The target is a polyketide synthesis cyclase from Actinomycetes.

Target sequence: MTQTTPSADPAADASTTPTEQPWANDTVEFANTASAPASWYSGTWRPFRNVIVCRMVPGSEDKVGPVFAYYDRTTRPQDLGVVGRVLLSYEGLYLHVIERKEDPEVSGQRRGLPAFQAIAEAIAPYVTPYPSYWQNPSHSVAKHFYTWVPEGEVSPDREMTVIVQRMRPGSEEDIARVFAESDAGGLPTETGVTGRWLYSMEDVFVHLLEQDRVKAAAVRENHESMRPAFAKVMADLAPYVSPYRPETWQSPRDSVARVFHRWTAPDWKPED

Starting minibinder sequence: MSPLARYILFLLSFFFVNSIPEDEEPFVELDPDEDEDGNPYYEVYVILVDPDGDEHELLRFDLAADAMG

Modelled complex:
């Protein structure tokens, strides 16, 4: 909220100009998962997801998130084909998941931010290029190299977790083959997985994992000895992946990116 | 937890990250054993420890001693 009355204090006048930014009253809420409206899941439609990877000043979520919160609610990204956005931070990385109605190669709509210039200027102090070869904003888009979704409709009670690891550069086809074999079996159904998207940028491996929240919570209650399948996929992945911070990794939660902005387009639903 | 047990927990993390209650901690135990032919393997236990200190088995499987390289 902009300041509605100028201060009588001269020092306050000099110091309050930054607080007049349009996003001054927008806030950040942190989460470990991102959810979407149930209407996204009533048919066979799935969002087309891309991931932007940049560097982020640690602790700047409260400087970046409000900018997106303001512009997402005031500029109608759905008119550019963008129906969802997730911003996440992880160990000095900025992750930006863009959820579109369809593949931008099909639609021809490549921009995801109606107020691109204003947003870029506002976040520039905090968000900087990641890859060593960076020359322009398109180089911040991670390579999408694997998608799996189940056939048919799935429960609307599902959430997306963003998992970040290191990968051996150039191993995308090997990782995809491992997941393709594993996902063709029963493991996704048994663990409640409703979608998997894999991305790479140099040695950064970003794994978007969508799960039925009820089935994921129930896995602990159905812990019969399972399965050479777990042992196999684990062994098959071992040559290619490692913790992002091996020196401090202690538990699965240490691979989970923290959500600091989640937006979905109001009053929009898939046609099917 | 041994370095190998921690690495196993890491590799399994995408199966279980959303299956671990916020107030429980996952742990991997490795019990070495031999098969009928004398080949070494581990019995692997993935265990959740609740706030009372009680252990709950989440998953159990066998892993050949050289399966991870």
């Amino acid at each position: 909220m902009t300041q509605t009355t100028p201060s009588a204090d001269p020092a306050a006048d000099a110091s309050t100009t930054p607080t007049e930014q349009p996003w001054a009253n927008d806030t950040v809420e942190f989460a470990n998962t991102a959810s979407a409206p149930a209407s996204w899941y009533s048919g066979t439609w799935r969002p087309f997801r891309n991931v932007i990877v940049c560097r982020m000043v640690p602790g700047s979520e409260d400087k970046v998130g409000p900018v997106f919160a303001y512009y997402d609610r005031t500029t109608r990204p759905q008119d550019l084909g963008v129906v969802g956005r997730v911003l996440l931070s992880y160990e000095g990385l900025y992750l930006h998941v863009i959820e579109r109605k369809e593949d931008p190669e099909v639609s021809g709509q490549r921009r995801g931010l109606p107020a691109f210039q204003a947003i870029a200027e506002a976040i520039a102090p905090y968000v900087t290029p990641y890859p060593s070869y960076w020359q322009n904003p398109s180089h911040s888009v991670a390579k999408h190299f694997y998608t799996w979704v189940p056939e048919g409709e799935v429960s609307p009670d599902r959430e997306m977790t963003v998992i970040v690891q290191r990968m051996r550069p150039g191993s995308e086809e090997d990782i995809a083959r491992v997941f393709a074999e594993s996902d063709a079996g029963g493991l996704p159904t048994e663990t409640g997985v409703t979608g998997r998207w894999l991305y790479s940028m140099e040695d950064v491996f970003v794994h978007l994992l969508e799960q039925d929240r009820v089935k994921a919570a129930a896995v602990r209650e159905n812990h019969e000895s399972m399965r050479p399948a777990f042992a196999k996929v684990m062994a098959d992945l071992a040559p290619y992946v490692s913790p992002y911070r091996p020196e401090t990794w202690q538990s699965p939660r240490d691979s989970v990116a923290r959500v600091f902005h989640r937006w979905t387009a109001p009053d929009w639903k898939p046609e099917d | 937890m041994s370095p190998l047990a921690r690495y196993i927990l890491f590799l399994l993390s995408f199966f279980f990250v959303n299956s671990i209650p916020e107030d429980e901690e996952p742990f991997v135990e490795l019990d070495p054993d031999e098969d009928e032919d004398g080949n070494p393997y581990y019995e692997v236990y993935v265990i959740l420890v609740d706030p009372d200190g009680d252990e709950h088995e989440l998953l159990r499987f066998d892993l050949a001693a050289d399966a991870m390289g």

However plausible they seem, the structures and binding effects described here are computed predictions, not measurements.

## Ile8Glu and Phe10Tyr

In which direction do Ile8Glu and Phe10Tyr shift the starting binder's affinity? Sharply downward, by prediction. Originally, Ile8 rests on the target's Met234, and Phe10 nestles among its Gln165, Val241, Ser242, Pro243 and Trp249. The variant cannot be placed reliably on the target. A charge or a hydroxyl may be costly on these largely nonpolar surfaces, but neither edit is isolated. The starting design remains the reference.

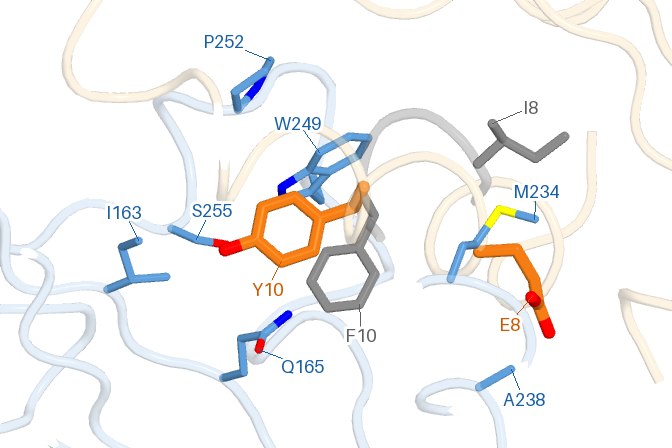
Ile8Glu and Phe10Tyr near the target's Gln165, Met234 and Trp249, with old side chains gray, new ones orange and target residues blue. Each close-up shows one of several predicted models, with close polar atoms joined by dashes; the text counts only contacts that most of the models share.

## Leu58Phe

Does Leu58Phe make this a weaker binder? No, predicted binding is about the same. Like leucine, phenylalanine at this strand position lies against the target's Arg220, and its backbone adds a hydrogen bond to the target's His223. The ring seems to fit without benefit, so leucine stays.

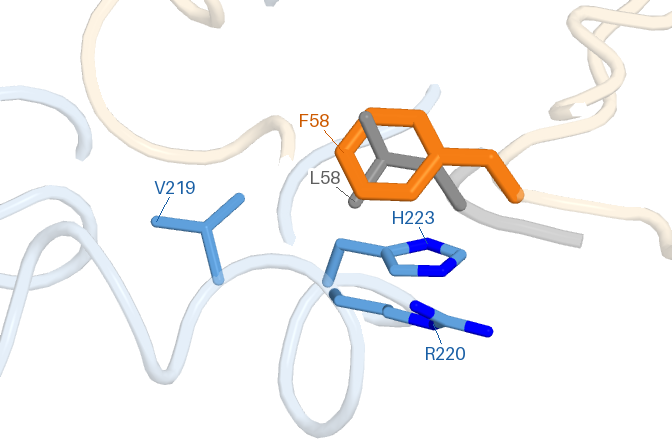
Leu58Phe beside the target's Val219, Arg220 and His223.

## Arg6Lys and Phe16Tyr

If you tried Arg6Lys with Phe16Tyr, what would you anticipate? The prediction is a decline. Both sit in the binder's first helix. Lys6 keeps arginine's contact with the target's Trp249 and adds a hydrogen bond to its backbone. Tyr16 still meets the target's Val219 and Phe230 and also reaches Thr191. Partly burying a hydroxyl may outweigh these additions, though either edit could be responsible. Neither is kept.

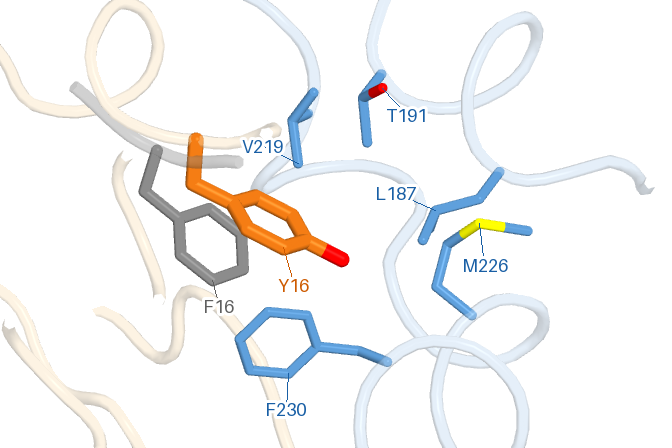
Phe16Tyr among the target's Thr191, Val219 and Phe230.

## Ile20Val and Leu63Gln

Would you call Ile20Val with Leu63Gln a gain or a loss? Seemingly a loss in predicted binding. The shorter loop residue Val20 leaves the target's Pro252, though its backbone hydrogen-bonds to the target's Arg253. Gln63 keeps leucine's contact with the target's Met234 and adds Ala231, placing a polar amide on greasy side chains. Elsewhere, binder Phe16 loses its hold on the target's Val219 and Phe230. Poorer hydrophobic packing is a plausible cause, and the pair is dropped.

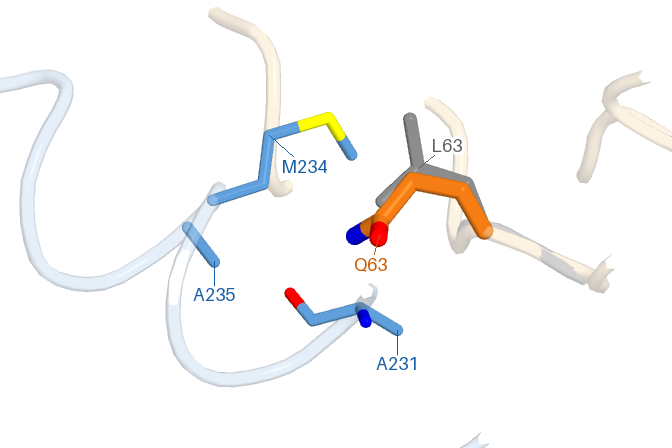
Leu63Gln beside the target's Ala231, Met234 and Ala235.

## Phe14Asn

How would you characterise the outcome of Phe14Asn? As improved binding, in the prediction. Phe14, in the first helix, touches the target's Phe179, His207 and Leu237. Asparagine gives up Leu237 but keeps the other contacts and hydrogen-bonds to the target's Gln165 and His207. The pocket has polar groups that a phenyl ring cannot satisfy, which probably explains why a small amide suits it. This variant becomes the reference.

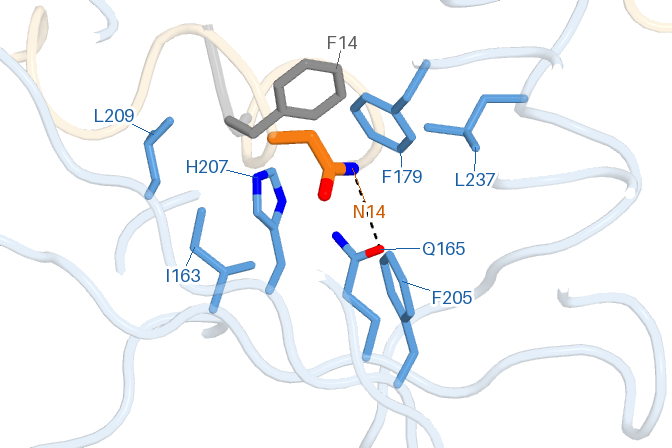
Phe14Asn among the target's Gln165, Phe179, His207 and Leu237.

## Ala67Ile

Which way does Ala67Ile move affinity? Downward; predicted affinity drops. Ala67, in the binder's tail, only grazes the target's Ala235, whereas isoleucine settles against it. The closer contact does not explain the decline, and alanine stays.

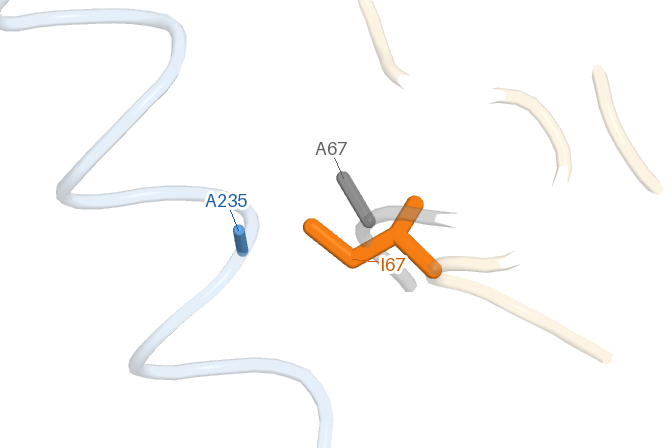
Ala67Ile beside the target's Ala235.

## Asp54Asn and Gly69Asn

Do Asp54Asn and Gly69Asn weaken the binder? No, computed binding is essentially unchanged. Neither the strand position 54 nor the terminal position 69 holds a lasting contact with the target, before or after. Binder His56 picks up a hydrogen bond to the target's Arg220, without evident benefit. The reference stands.

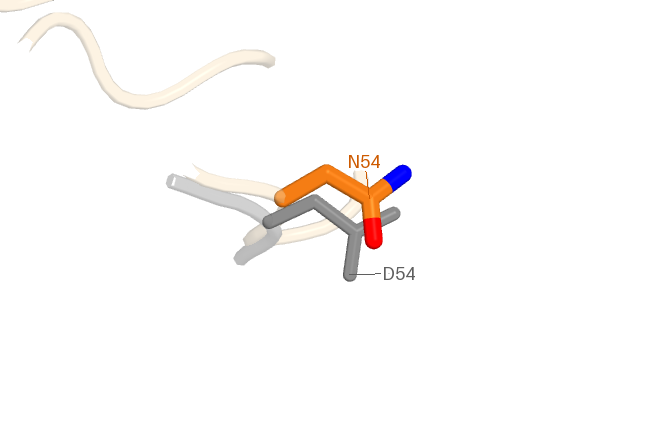
Asp54Asn, with no target residue near enough to draw.

## Leu9Tyr and Ser19Phe

What would you expect from Leu9Tyr with Ser19Phe? A steep decline in predicted binding. Tyr9 keeps leucine's contacts with the target's Trp249 and Pro252 and adds Ser251. Ser19, at the end of the helix, hydrogen-bonds to the backbone of the target's Ala216 and touches Val219. Phenylalanine spreads over the target's Thr191, Ala216 and Val219 but cannot make that bond. The lost bond or crowding by either ring could be the cause, and both edits are discarded.

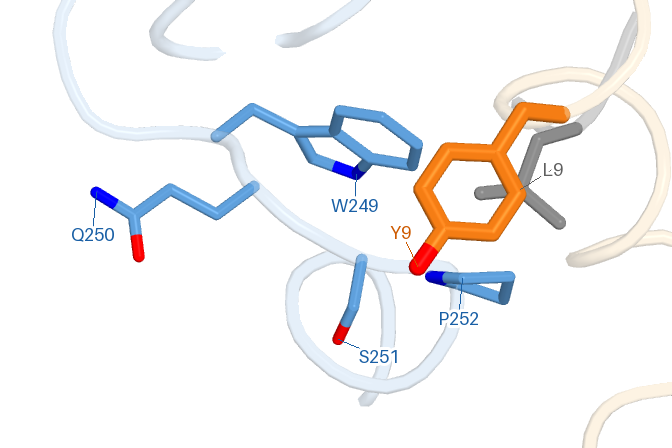
Leu9Tyr beside the target's Trp249, Ser251 and Pro252.

## Asp31Glu and Gly69Asn

Is Asp31Glu with Gly69Asn a gain or a loss, in your view? Seemingly neither; the prediction is a wash. Position 31, in the first strand, keeps its negative charge, and neither site engages the target consistently with its old or new residue. The reference is unchanged.

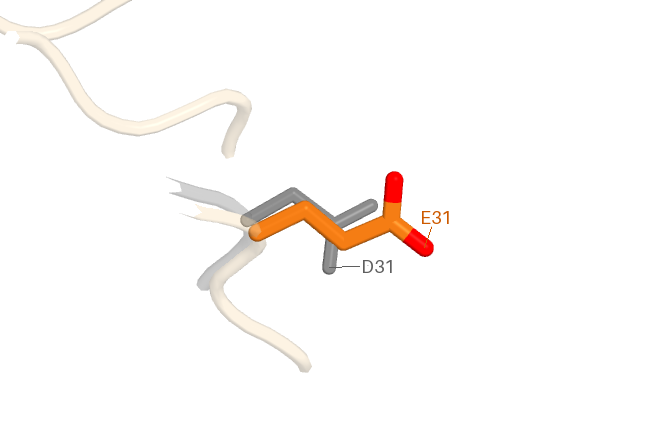
Asp31Glu, with no target residue within drawing range.

## Tyr7Val and Gly69Asn

How would you describe the effect of Tyr7Val with Gly69Asn? Predicted binding improves. In the reference, Tyr7 leans on the target's Ala238 and hydrogen-bonds to the backbone of Ala238 and Val241. Valine loses all this, and Asn69 makes no lasting contact.

Further along the helix, however, binder Leu12 moves from the target's Met234 to Phe230, binder Phe15 gains the target's Leu237, and binder Phe16 gains the target's Thr191. Removing the bulky ring may let the helix seat better. Gly69Asn has appeared in two neutral pairs, which points toward Tyr7Val without isolating it. Both edits enter the reference.

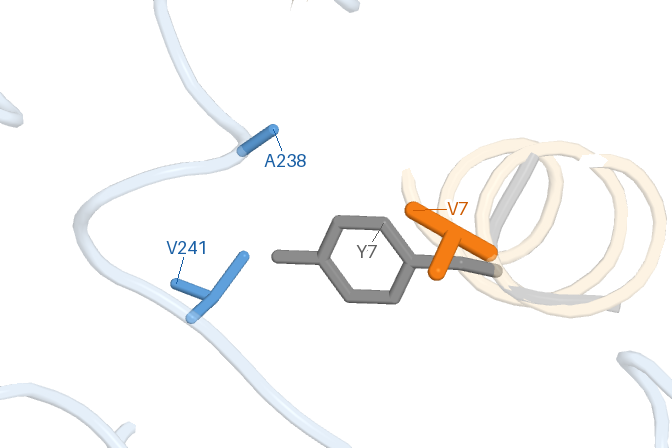
Tyr7Val near the target's Ala238 and Val241.

## Asn14Tyr

In which direction does Asn14Tyr push affinity? Downward, according to the prediction. Tyrosine keeps the hydrogen bond to the target's Gln165, reaches Leu237 and bonds through its backbone to Arg196, but loses the hydrogen bond to His207. Binder Ser13 also loses its bond to the target's Ser255. Both aromatic residues tried here trail asparagine, suggesting that the pocket prefers a compact group able to bond with both Gln165 and His207. Asn14 stays.

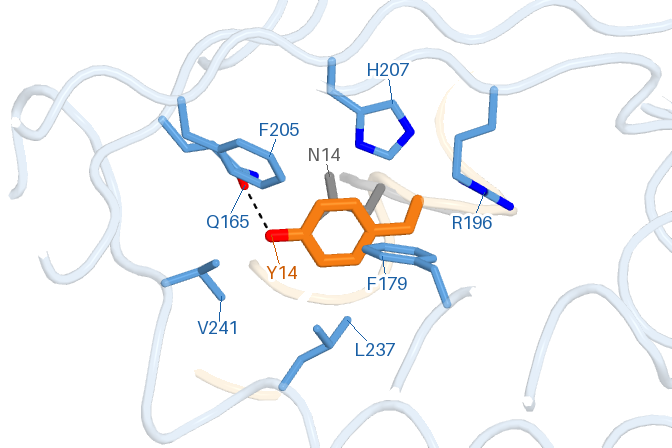
Asn14Tyr among the target's Gln165, Phe179, Arg196 and His207.

## Leu11Trp and Leu59Met

Do Leu11Trp and Leu59Met make a weaker binder? No, modelled binding holds about level. Leu11 touches the target's Met234 and Ala238, while tryptophan trades Ala238 for Phe230, Leu237 and Val241. In the third strand, Met59 exchanges the target's His223 for Arg227 and Phe230. These surfaces may accept various hydrophobic shapes, or the two effects may cancel. Neither edit is carried forward.

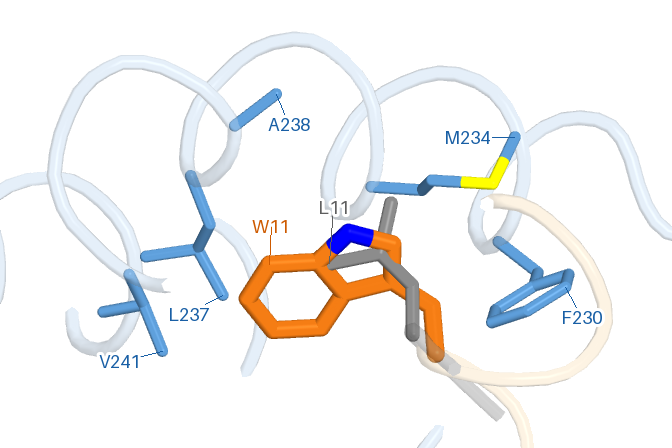
Leu11Trp against the target's Phe230, Met234, Leu237 and Val241.

## Leu58Tyr

If you tried Leu58Tyr, what would you anticipate? A large predicted decline. Tyrosine keeps leucine's contact with the target's Arg220 and adds Val219. Meanwhile, the binder's Ser13, Phe15 and Phe16 lose their respective contacts with the target's Ser255, Leu237 and Thr191. Phenylalanine is tolerated here in the starting design, so the hydroxyl is the likelier culprit, perhaps left without a partner and unsettling the helix. Leucine is retained.

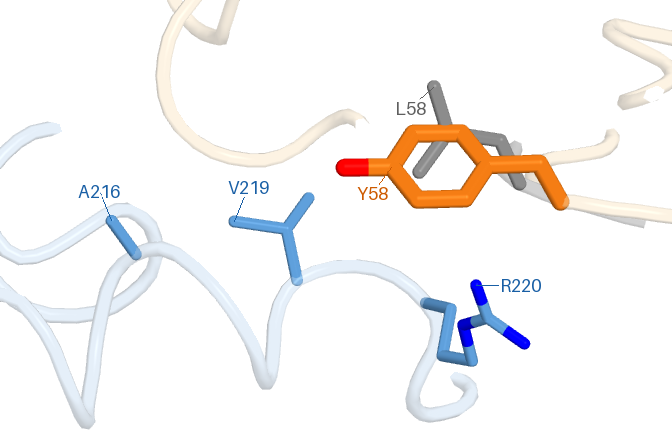
Leu58Tyr beside the target's Ala216, Val219 and Arg220.

## Met68Leu

Would you judge Met68Leu a gain or a loss? Seemingly neither, as predicted binding hardly moves. Met68 stretches across the target's Met234, Ala235 and Ala238, while leucine reaches only Ala235. This suggests that the tail's wider contact contributes little. The reference keeps methionine.

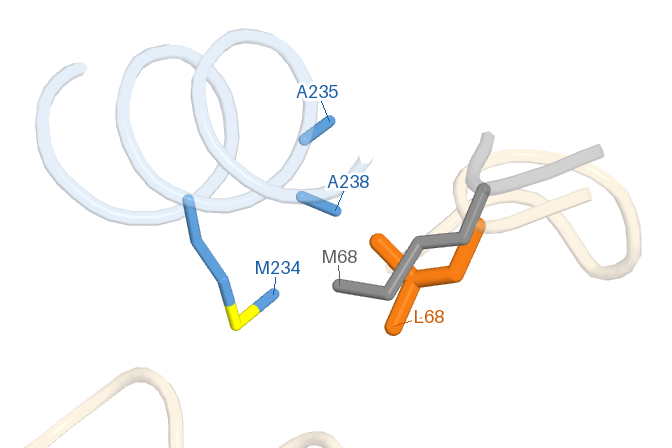
Met68Leu near the target's Met234, Ala235 and Ala238.

## Pro26Gly and Leu58Val

How would you characterise Pro26Gly with Leu58Val? As impaired binding, by prediction. Pro26 rests on the target's Ser251 and Pro252, contacts that glycine loses. Val58 still touches the target's Arg220, but binder Phe16 slips off the target's Thr191 and Phe230. Glycine may loosen the first strand, or valine may give the neighbouring residues less support. The effects cannot be separated, and neither edit is kept.

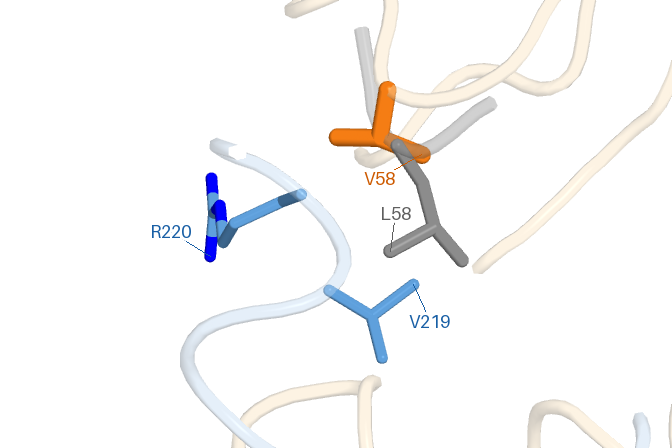
Leu58Val beside the target's Val219 and Arg220.

## Leu58Phe alongside Val7, Asn14 and Asn69

Which way does Leu58Phe shift affinity in the current reference? Neither way; predicted affinity is about the same. Phenylalanine keeps the target's Arg220, adds Val219 and again bonds through its backbone to His223, while binder Glu57 loses its own bond to that histidine. With the same background as Leu58Tyr, this comparison strengthens the inference that the hydroxyl, more than the ring, is the difficulty. Leucine stays.

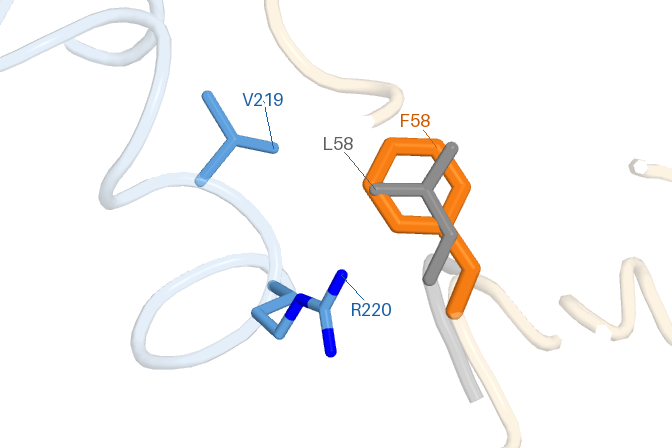
Leu58Phe next to the target's Val219 and Arg220.

## The resulting binder

The best design carries Tyr7Val, Phe14Asn and Gly69Asn. It is predicted to bind far better than the starting design, with a confidently modelled interface.

Its sequence is: MSPLARVILFLLSNFFVNSIPEDEEPFVELDPDEDEDGNPYYEVYVILVDPDGDEHELLRFDLAADAMN

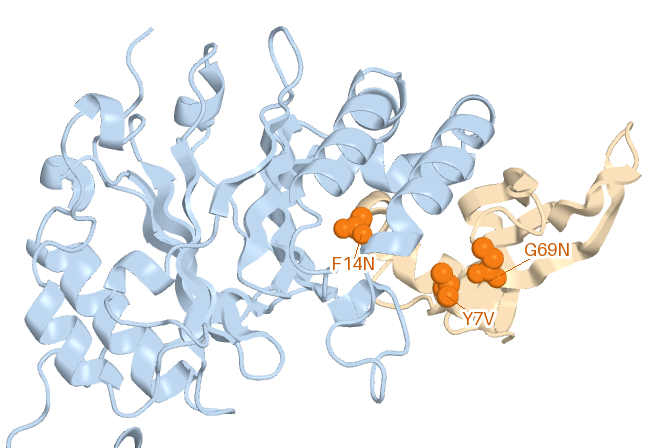
The final complex, with the target pale blue, the binder pale orange and the side chains changed from the start as orange spheres.

The predictions favor a largely hydrophobic first helix with well-placed polar groups. Binder Phe10 lies by the target's Val241, Pro243 and Trp249, and binder Ile8 and Leu11 cover the target's Met234. Binder Leu12, Phe15 and Phe16 gather around the target's Phe230. At binder position 14, a small amide bonding to the target's Gln165 and His207 is preferred to either aromatic ring tried. Position 7 appears to suit a small side chain, even at the cost of hydrogen bonds.

Around this core, binder Asn18 bonds to the target's Thr161 and Gln211, and binder Ser19 to the backbone of the target's Ala216. Binder Glu24 and Glu25 form salt bridges with the target's Arg220 and Arg253, although these acids and Asn18 are never varied. Binder Leu9, Ile20 and Pro26 surround the target's Pro252, and binder Phe61 and Leu63 add nonpolar cover for its Met234. Position 58 accepts leucine or phenylalanine.

The predictions argue against tyrosine at binder position 58 and isoleucine at 67. More tentatively, because the evidence comes from paired edits, they disfavor added charge or polarity at 8, 10, 16 and 63, large rings at 9 and 19, and trimming the side chains at 20 and 26. Touching more of this target is not enough: the predictions favor side chains whose size and polarity match their surroundings.